# Mutating a minibinder against RsfS

The target is the ribosomal silencing factor RsfS from Candidatus Edwardsbacteria.

Target sequence: MVSPGQQLAREIAHLTLNKKAFDVTVLDVRGLSTAADFFVIASGATDIQIRAIRRAIEEGLQPKGIKALHIEGEKTASWLLMDYVDVVVHIMQPRVRDYYNLEALWGDAPREEVKD

Starting minibinder: MKVEQEPFFFEDPDDDVDAVLMLLRRAKERAKAGKPVSGKTLEGASAMVEALLGPVVEEPKSRLEDDDDDDDDDSNEEAIRFIDELIEKLEKR

The two are predicted to dock like this:
Amino acid sequence: MVSPGQQLAREIAHLTLNKKAFDVTVLDVRGLSTAADFFVIASGATDIQIRAIRRAIEEGLQPKGIKALHIEGEKTASWLLMDYVDVVVHIMQPRVRDYYNLEALWGDAPREEVKD
Amino acid sequence: MKVEQEPFFFEDPDDDVDAVLMLLRRAKERAKAGKPVSGKTLEGASAMVEALLGPVVEEPKSRLEDDDDDDDDDSNEEAIRFIDELIEKLEKR
């Protein structure tokens, strides 16, 4: 049985696909990162697409009463973060994602690629 | 046209700094709430700050010499201090 945080991370990951996010990955960082229990990492090619992906997540979660506590990166939308308490969402342009290489920092984390 | 691989945040890196600050502050708050801080957390925090600031050159400035907390429960308080130092470097860059 998956935890509520893992279920939320998977739901967010699927919502990103509604706006054609790619390379969508869920990392289980419990015990590896104090910042969160799960990371959702997804790519958008442009700032416009990244903002659309953010909106898809917000709209998909609104009926459940789930709102992000904090959102960072809205100005440039090259690395946009959404704080869902136990789940932190990273929506990044590919060049920014390659530069910060978050997946390598947490390379020991169990990971799940999410696809349609 | 040829496509070059470059960072696209030359003009205003403040968004990337804010992203890393959010992660550092979350780690700090969860540590204060009793969550264990792994070495991987500290390694990741340092790596993200280094990615933003480049190779960090520590200047030999005497700070915090009289600011030693001796009520030490080493597990999270050292980690919180380390995270605070990273936050300070980003805020003062």

All structures and binding effects described here are predictions; nothing has been measured.

## Along the binder's first helix

Trial 1, Asp18Gly, leaves predicted binding essentially unchanged, so the parent sequence stays. Binder Asp18 sits near the like-charged target Glu72, which glycine only grazes. The repulsion may be mild, or its relief may be offset by glycine's poor fit in a helix.

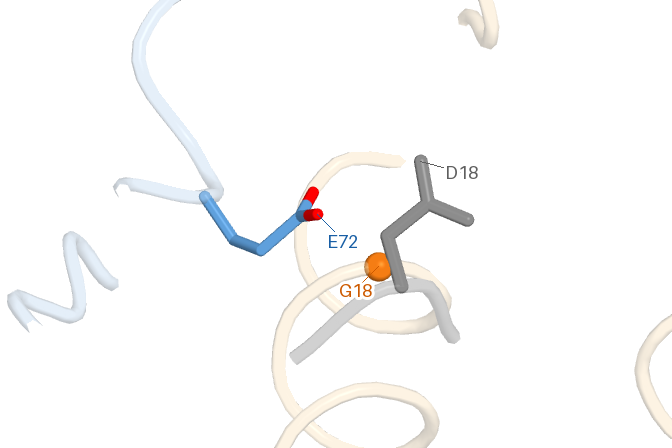
Asp18Gly beside target Glu72, with the old side chain in gray, the new one in orange and target residues in blue. Dashes in these pictures mark polar contacts in a single prediction; the discussion ignores those that don't recur across predictions.

Trial 2, Ala31Gly, gives a predicted gain and enters the parent sequence. Both residues only brush target Thr34, but binder Lys35 now forms a salt bridge with target Asp37. Glycine may let the following loop settle differently.

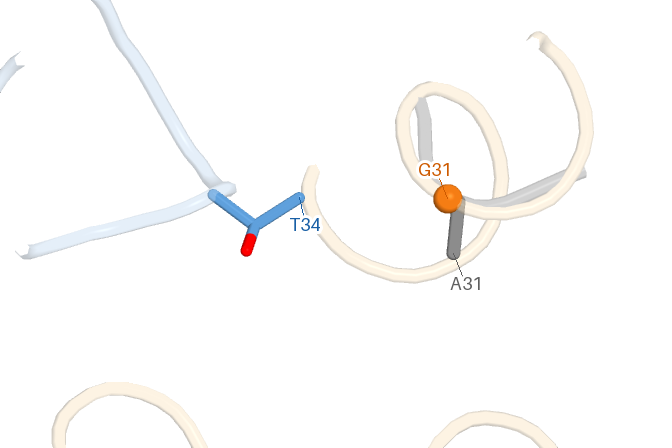
Ala31Gly near target Thr34.

In trial 3, Ala27Leu, the modelled interaction gets weaker. Alanine lies against target Thr34 and Ala35, whereas leucine keeps only Thr34. Binder Arg30 also loses its salt bridge to target Asp86, suggesting that the added bulk shifts the helix. Alanine stays.

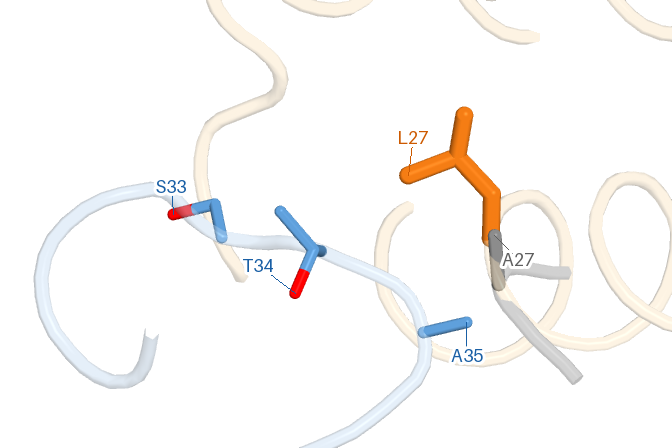
Ala27Leu with target Ser33, Thr34 and Ala35.

## The binder's N-terminal loop

Trial 4, Asp12Glu, makes little predicted difference and is not adopted. Aspartate rests against target Lys75 and pairs with its charge, while the longer glutamate merely skims target Thr76. Losing the salt bridge has no evident cost here.

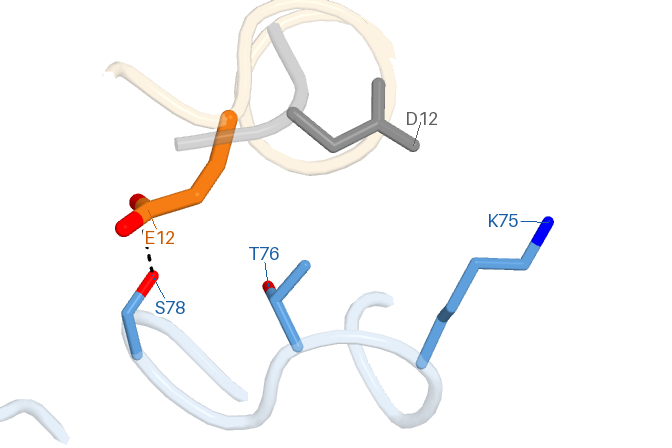
Asp12Glu with target Lys75, Thr76 and Ser78.

With Phe9Arg in trial 5, the modelled interaction gets stronger, and the mutation is carried forward. Phe9 has no stable contact in the parent sequence. Arg9 hydrogen-bonds through its backbone to target Arg95, and binder Phe8 gains contact with target Val96. The benefit probably comes from loop placement rather than charge pairing.

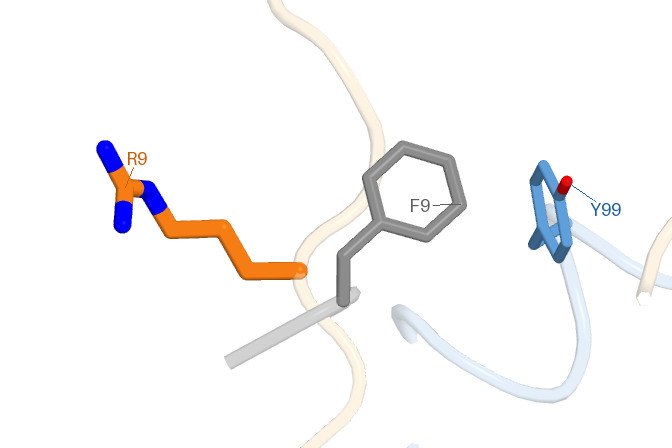
Phe9Arg near target Tyr99.

Trial 6, Glu11Ile, brings a predicted loss and is dropped. Glutamate touches target Thr76 and forms a salt bridge with target Arg95; uncharged isoleucine holds neither. Binder Phe8 also leaves target Val96 and Tyr99, so the acid may help tether the loop.

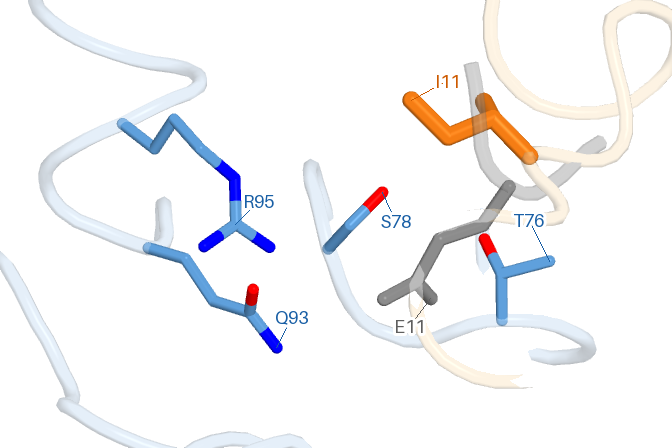
Glu11Ile with target Thr76, Ser78, Gln93 and Arg95.

## The second helix and the N-terminal loop

Trial 7 pairs Thr41Leu with Gly44Lys, for a large predicted loss; neither is kept. Binder Thr41 hydrogen-bonds to the backbone of target Leu32 and Thr34, while leucine, lacking a hydroxyl, lies against target Trp106 instead. Gly44 hardly reaches target Leu105, whereas lysine contacts it and hydrogen-bonds to the target's Tyr100 backbone. Lost polar anchoring or crowding could be responsible, but the two mutations cannot be separated.

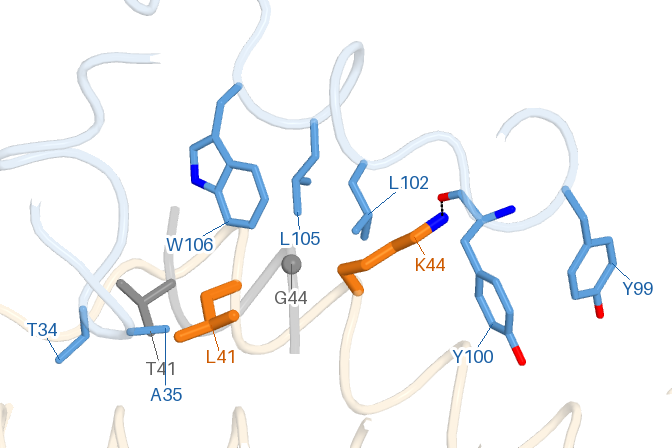
Thr41Leu and Gly44Lys with target Thr34, Tyr100, Leu105 and Trp106.

Trial 8, Arg9Ile, weakens the modelled interaction, so arginine remains. The backbone hydrogen bond to target Arg95 fades to a marginal contact. Branched isoleucine may favor a different loop shape.

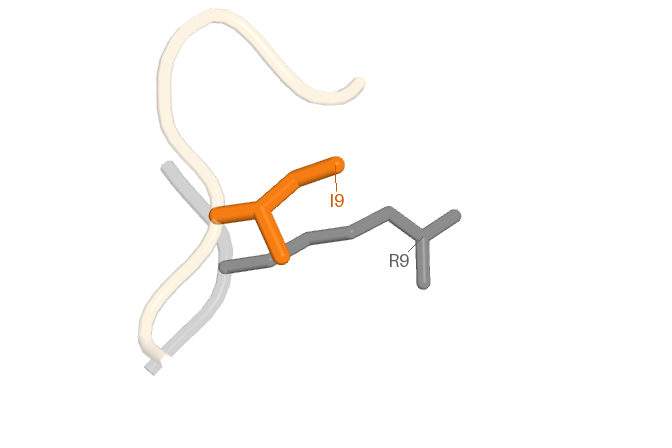
Arg9Ile, with no target residue close enough to be drawn.

Phe8Pro and Thr41Ser together produce a predicted loss in trial 9 and are discarded. The binder's Phe8 ring covers target Val96 and Tyr99, while proline scarcely meets Tyr99. Serine retains hydrogen bonds to target Leu32 and Thr34, though binder Ser38 loses its own to both. Either mutation could account for the decline.

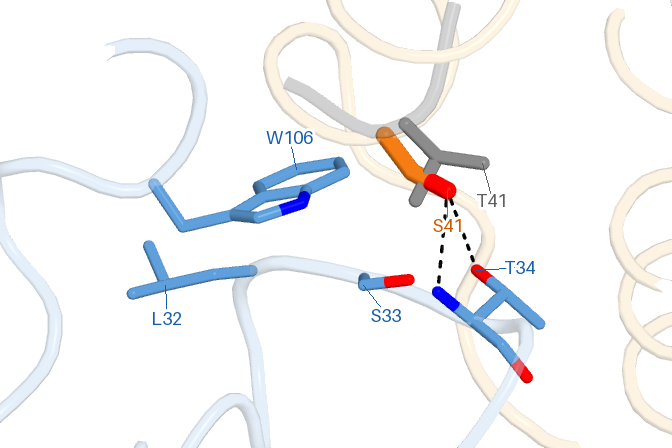
Thr41Ser with target Leu32, Ser33, Thr34 and Trp106.

## Around target Tyr100 and Lys75

Trial 10 combines Asp16Glu and Leu52Thr, and the modelled interaction gets weaker. Binder Asp16 lies against target Trp79 and Tyr100 and hydrogen-bonds to the latter. Glutamate keeps Trp79 but bonds to target Ser78 instead. In the second helix, threonine replaces leucine's nonpolar contact with Tyr100 by a hydrogen bond. Both sides of the tyrosine change at once, leaving the cause open, and the parent sequence stands.

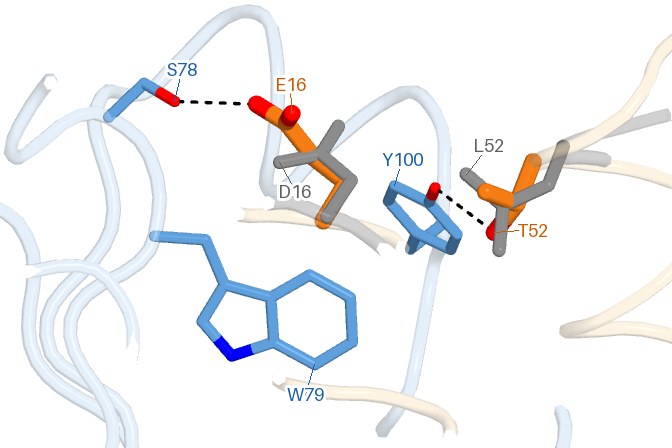
Asp16Glu and Leu52Thr with target Ser78, Trp79 and Tyr100.

Trial 11, Asp16Ala, causes a large predicted loss and is set aside. Alanine still touches target Trp79 and Tyr100 but cannot hydrogen-bond to the tyrosine, and binder Asp15 loses its bond to the target's Lys75 backbone. Aspartate's polar contact seems to position the start of the helix.

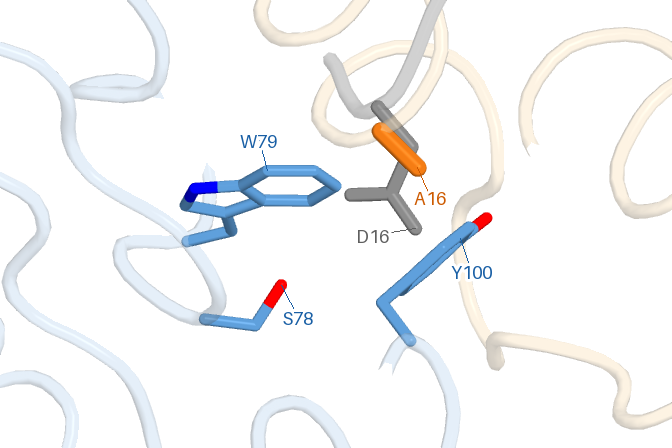
Asp16Ala with target Ser78, Trp79 and Tyr100.

Trial 12 repeats Asp12Glu, now with Arg9 in the parent sequence, and the modelled interaction gets much weaker. Aspartate's salt bridge to target Lys75 and its contact with Thr76 vanish, with nothing steady replacing them. The same bridge was expendable in trial 4, so the contacts do not fully explain this; the effect may depend on the surrounding loop. Aspartate is retained.

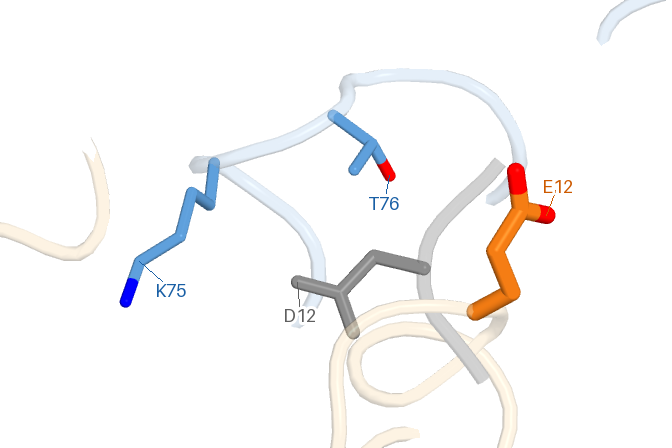
Asp12Glu with target Lys75 and Thr76.

## The target's sheet and its flanks

Trial 13, Lys2His with Met22Ile, is about neutral for predicted binding, and neither is adopted. Binder position 2 has no lasting target contact either way. Isoleucine keeps methionine's contacts with target Glu72, Leu81 and Asp83 and adds His70. Binder Arg26 loses some packing and a hydrogen bond, perhaps cancelling any benefit.

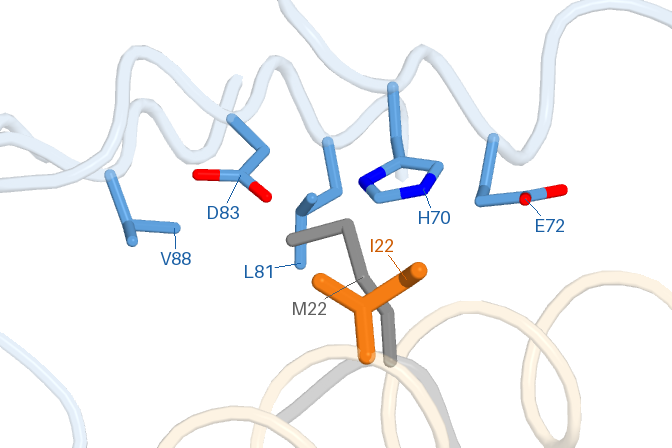
Met22Ile with target His70, Glu72, Leu81, Asp83 and Val88.

Trial 14, Ala19Val with Met48Leu, yields a predicted gain, and both join the parent sequence. Valine keeps alanine's contacts with target Trp79 and Leu81 and extends to Glu72. In the second helix, leucine trades methionine's contact with target Leu102 for Tyr100 and Leu105. Both plausibly fit these largely nonpolar surfaces more snugly, though neither can be credited alone.

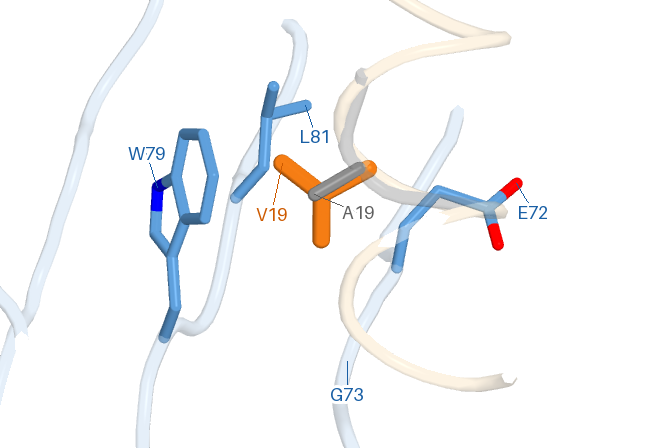
Ala19Val with target Glu72, Gly73, Trp79 and Leu81.

For Asp16Met in trial 15, the predicted loss is large, and aspartate stays. Methionine lies against target Trp79 and Tyr100 without the hydrogen bond, and binder Phe8, Arg9 and Glu11 all lose contacts. As with alanine, nonpolar contact appears unable to replace the bond to Tyr100.

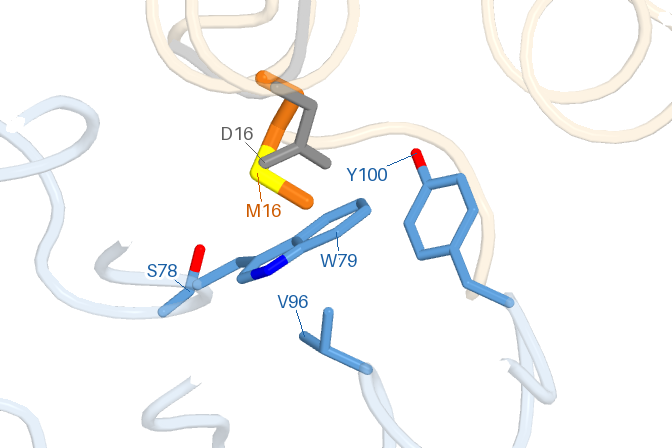
Asp16Met with target Ser78, Trp79, Val96 and Tyr100.

Trial 16, Met22Tyr, leaves the modelled interaction about as strong, and the parent sequence holds. Tyrosine keeps target His70 and Leu81, gives up Glu72 and hydrogen-bonds to Asp83. Meanwhile binder Leu23 slips off target Trp79, so the exchanges may balance.

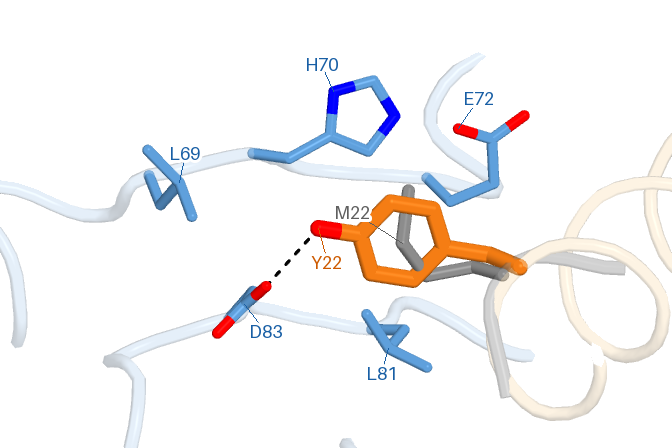
Met22Tyr with target His70, Glu72, Leu81 and Asp83.

Trial 17 introduces Thr41Glu and Gly44Ile, with no clear predicted change; neither is carried forward. Glutamate preserves threonine's hydrogen bonding to target Thr34 but not to Leu32. Isoleucine settles against target Leu105 and Trp106, which glycine leaves largely uncovered. Binder Leu23 loses target Trp79 and His90, possibly offsetting the new packing.

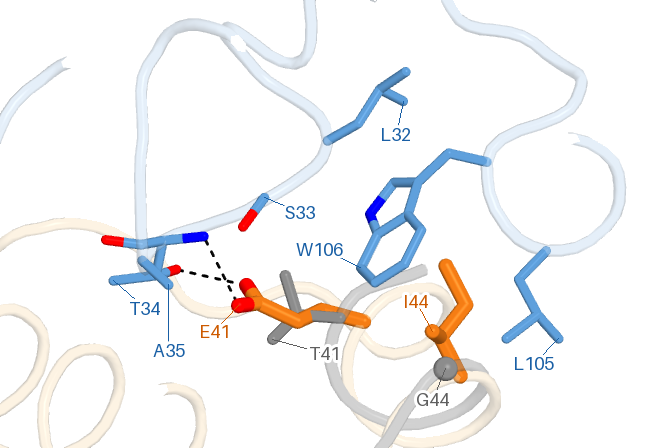
Thr41Glu and Gly44Ile with target Leu32, Thr34, Leu105 and Trp106.

In trial 18, Asp18Asn, predicted binding stays level and the mutation is not kept. Asparagine removes the like charge beside target Glu72 and makes only slight contact with it. Since glycine was also neutral here, the repulsion probably matters little.

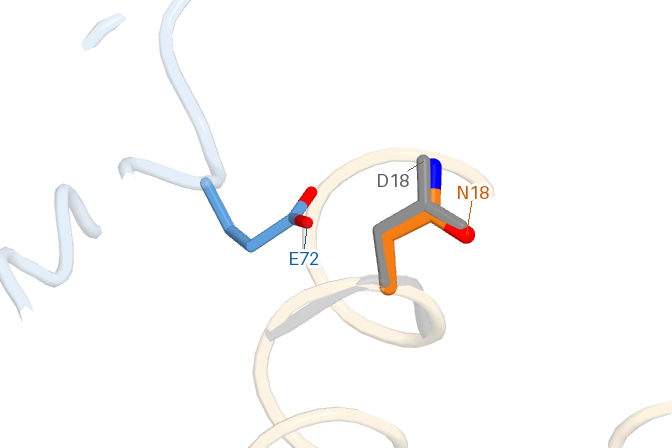
Asp18Asn beside target Glu72.

## What the predictions favor for RsfS

The best design carries Phe9Arg, Ala19Val, Ala31Gly and Met48Leu. Its predicted binding is far stronger than the starting minibinder's, and its interface is modelled with confidence.

Final sequence: MKVEQEPFRFEDPDDDVDVVLMLLRRAKERGKAGKPVSGKTLEGASALVEALLGPVVEEPKSRLEDDDDDDDDDSNEEAIRFIDELIEKLEKR

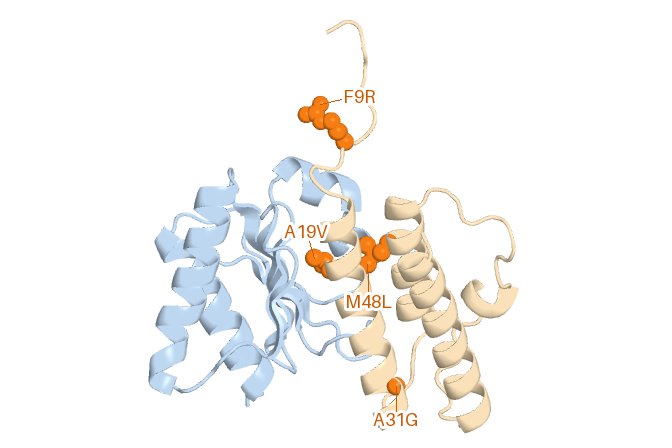
The final complex, with the target in pale blue, the binder in pale orange and side chains that differ from the start as orange spheres.

The predictions favor a nonpolar center held by well-placed polar groups. Binder Val19, Val20 and Leu23 cover the target's sheet around Trp79 and Leu81, while Leu48, Ala51 and Leu52 gather around target Tyr100. The clearest requirement is binder Asp16, whose hydrogen bond to that tyrosine no tested replacement keeps.

In the binder's N-terminal loop, the models favor Glu11, Asp12 facing target Lys75, and arginine over phenylalanine or isoleucine at position 9. An aromatic at position 8 may also help, though it was never varied alone.

Near the target's Leu32 to Asp37 loop, small residues are preferred at binder positions 27 and 31, and a hydrogen-bonding side chain appears to suit position 41. Binder Arg26, Arg30 and Lys35 pair with target Asp83, Asp86 and Asp37, although their importance was not directly tested. Binder positions 18 and 22 look tolerant.

The predictions argue against bulk at binder position 27, nonpolar replacements for Glu11 or Asp16, and lengthening Asp12 once Arg9 is present.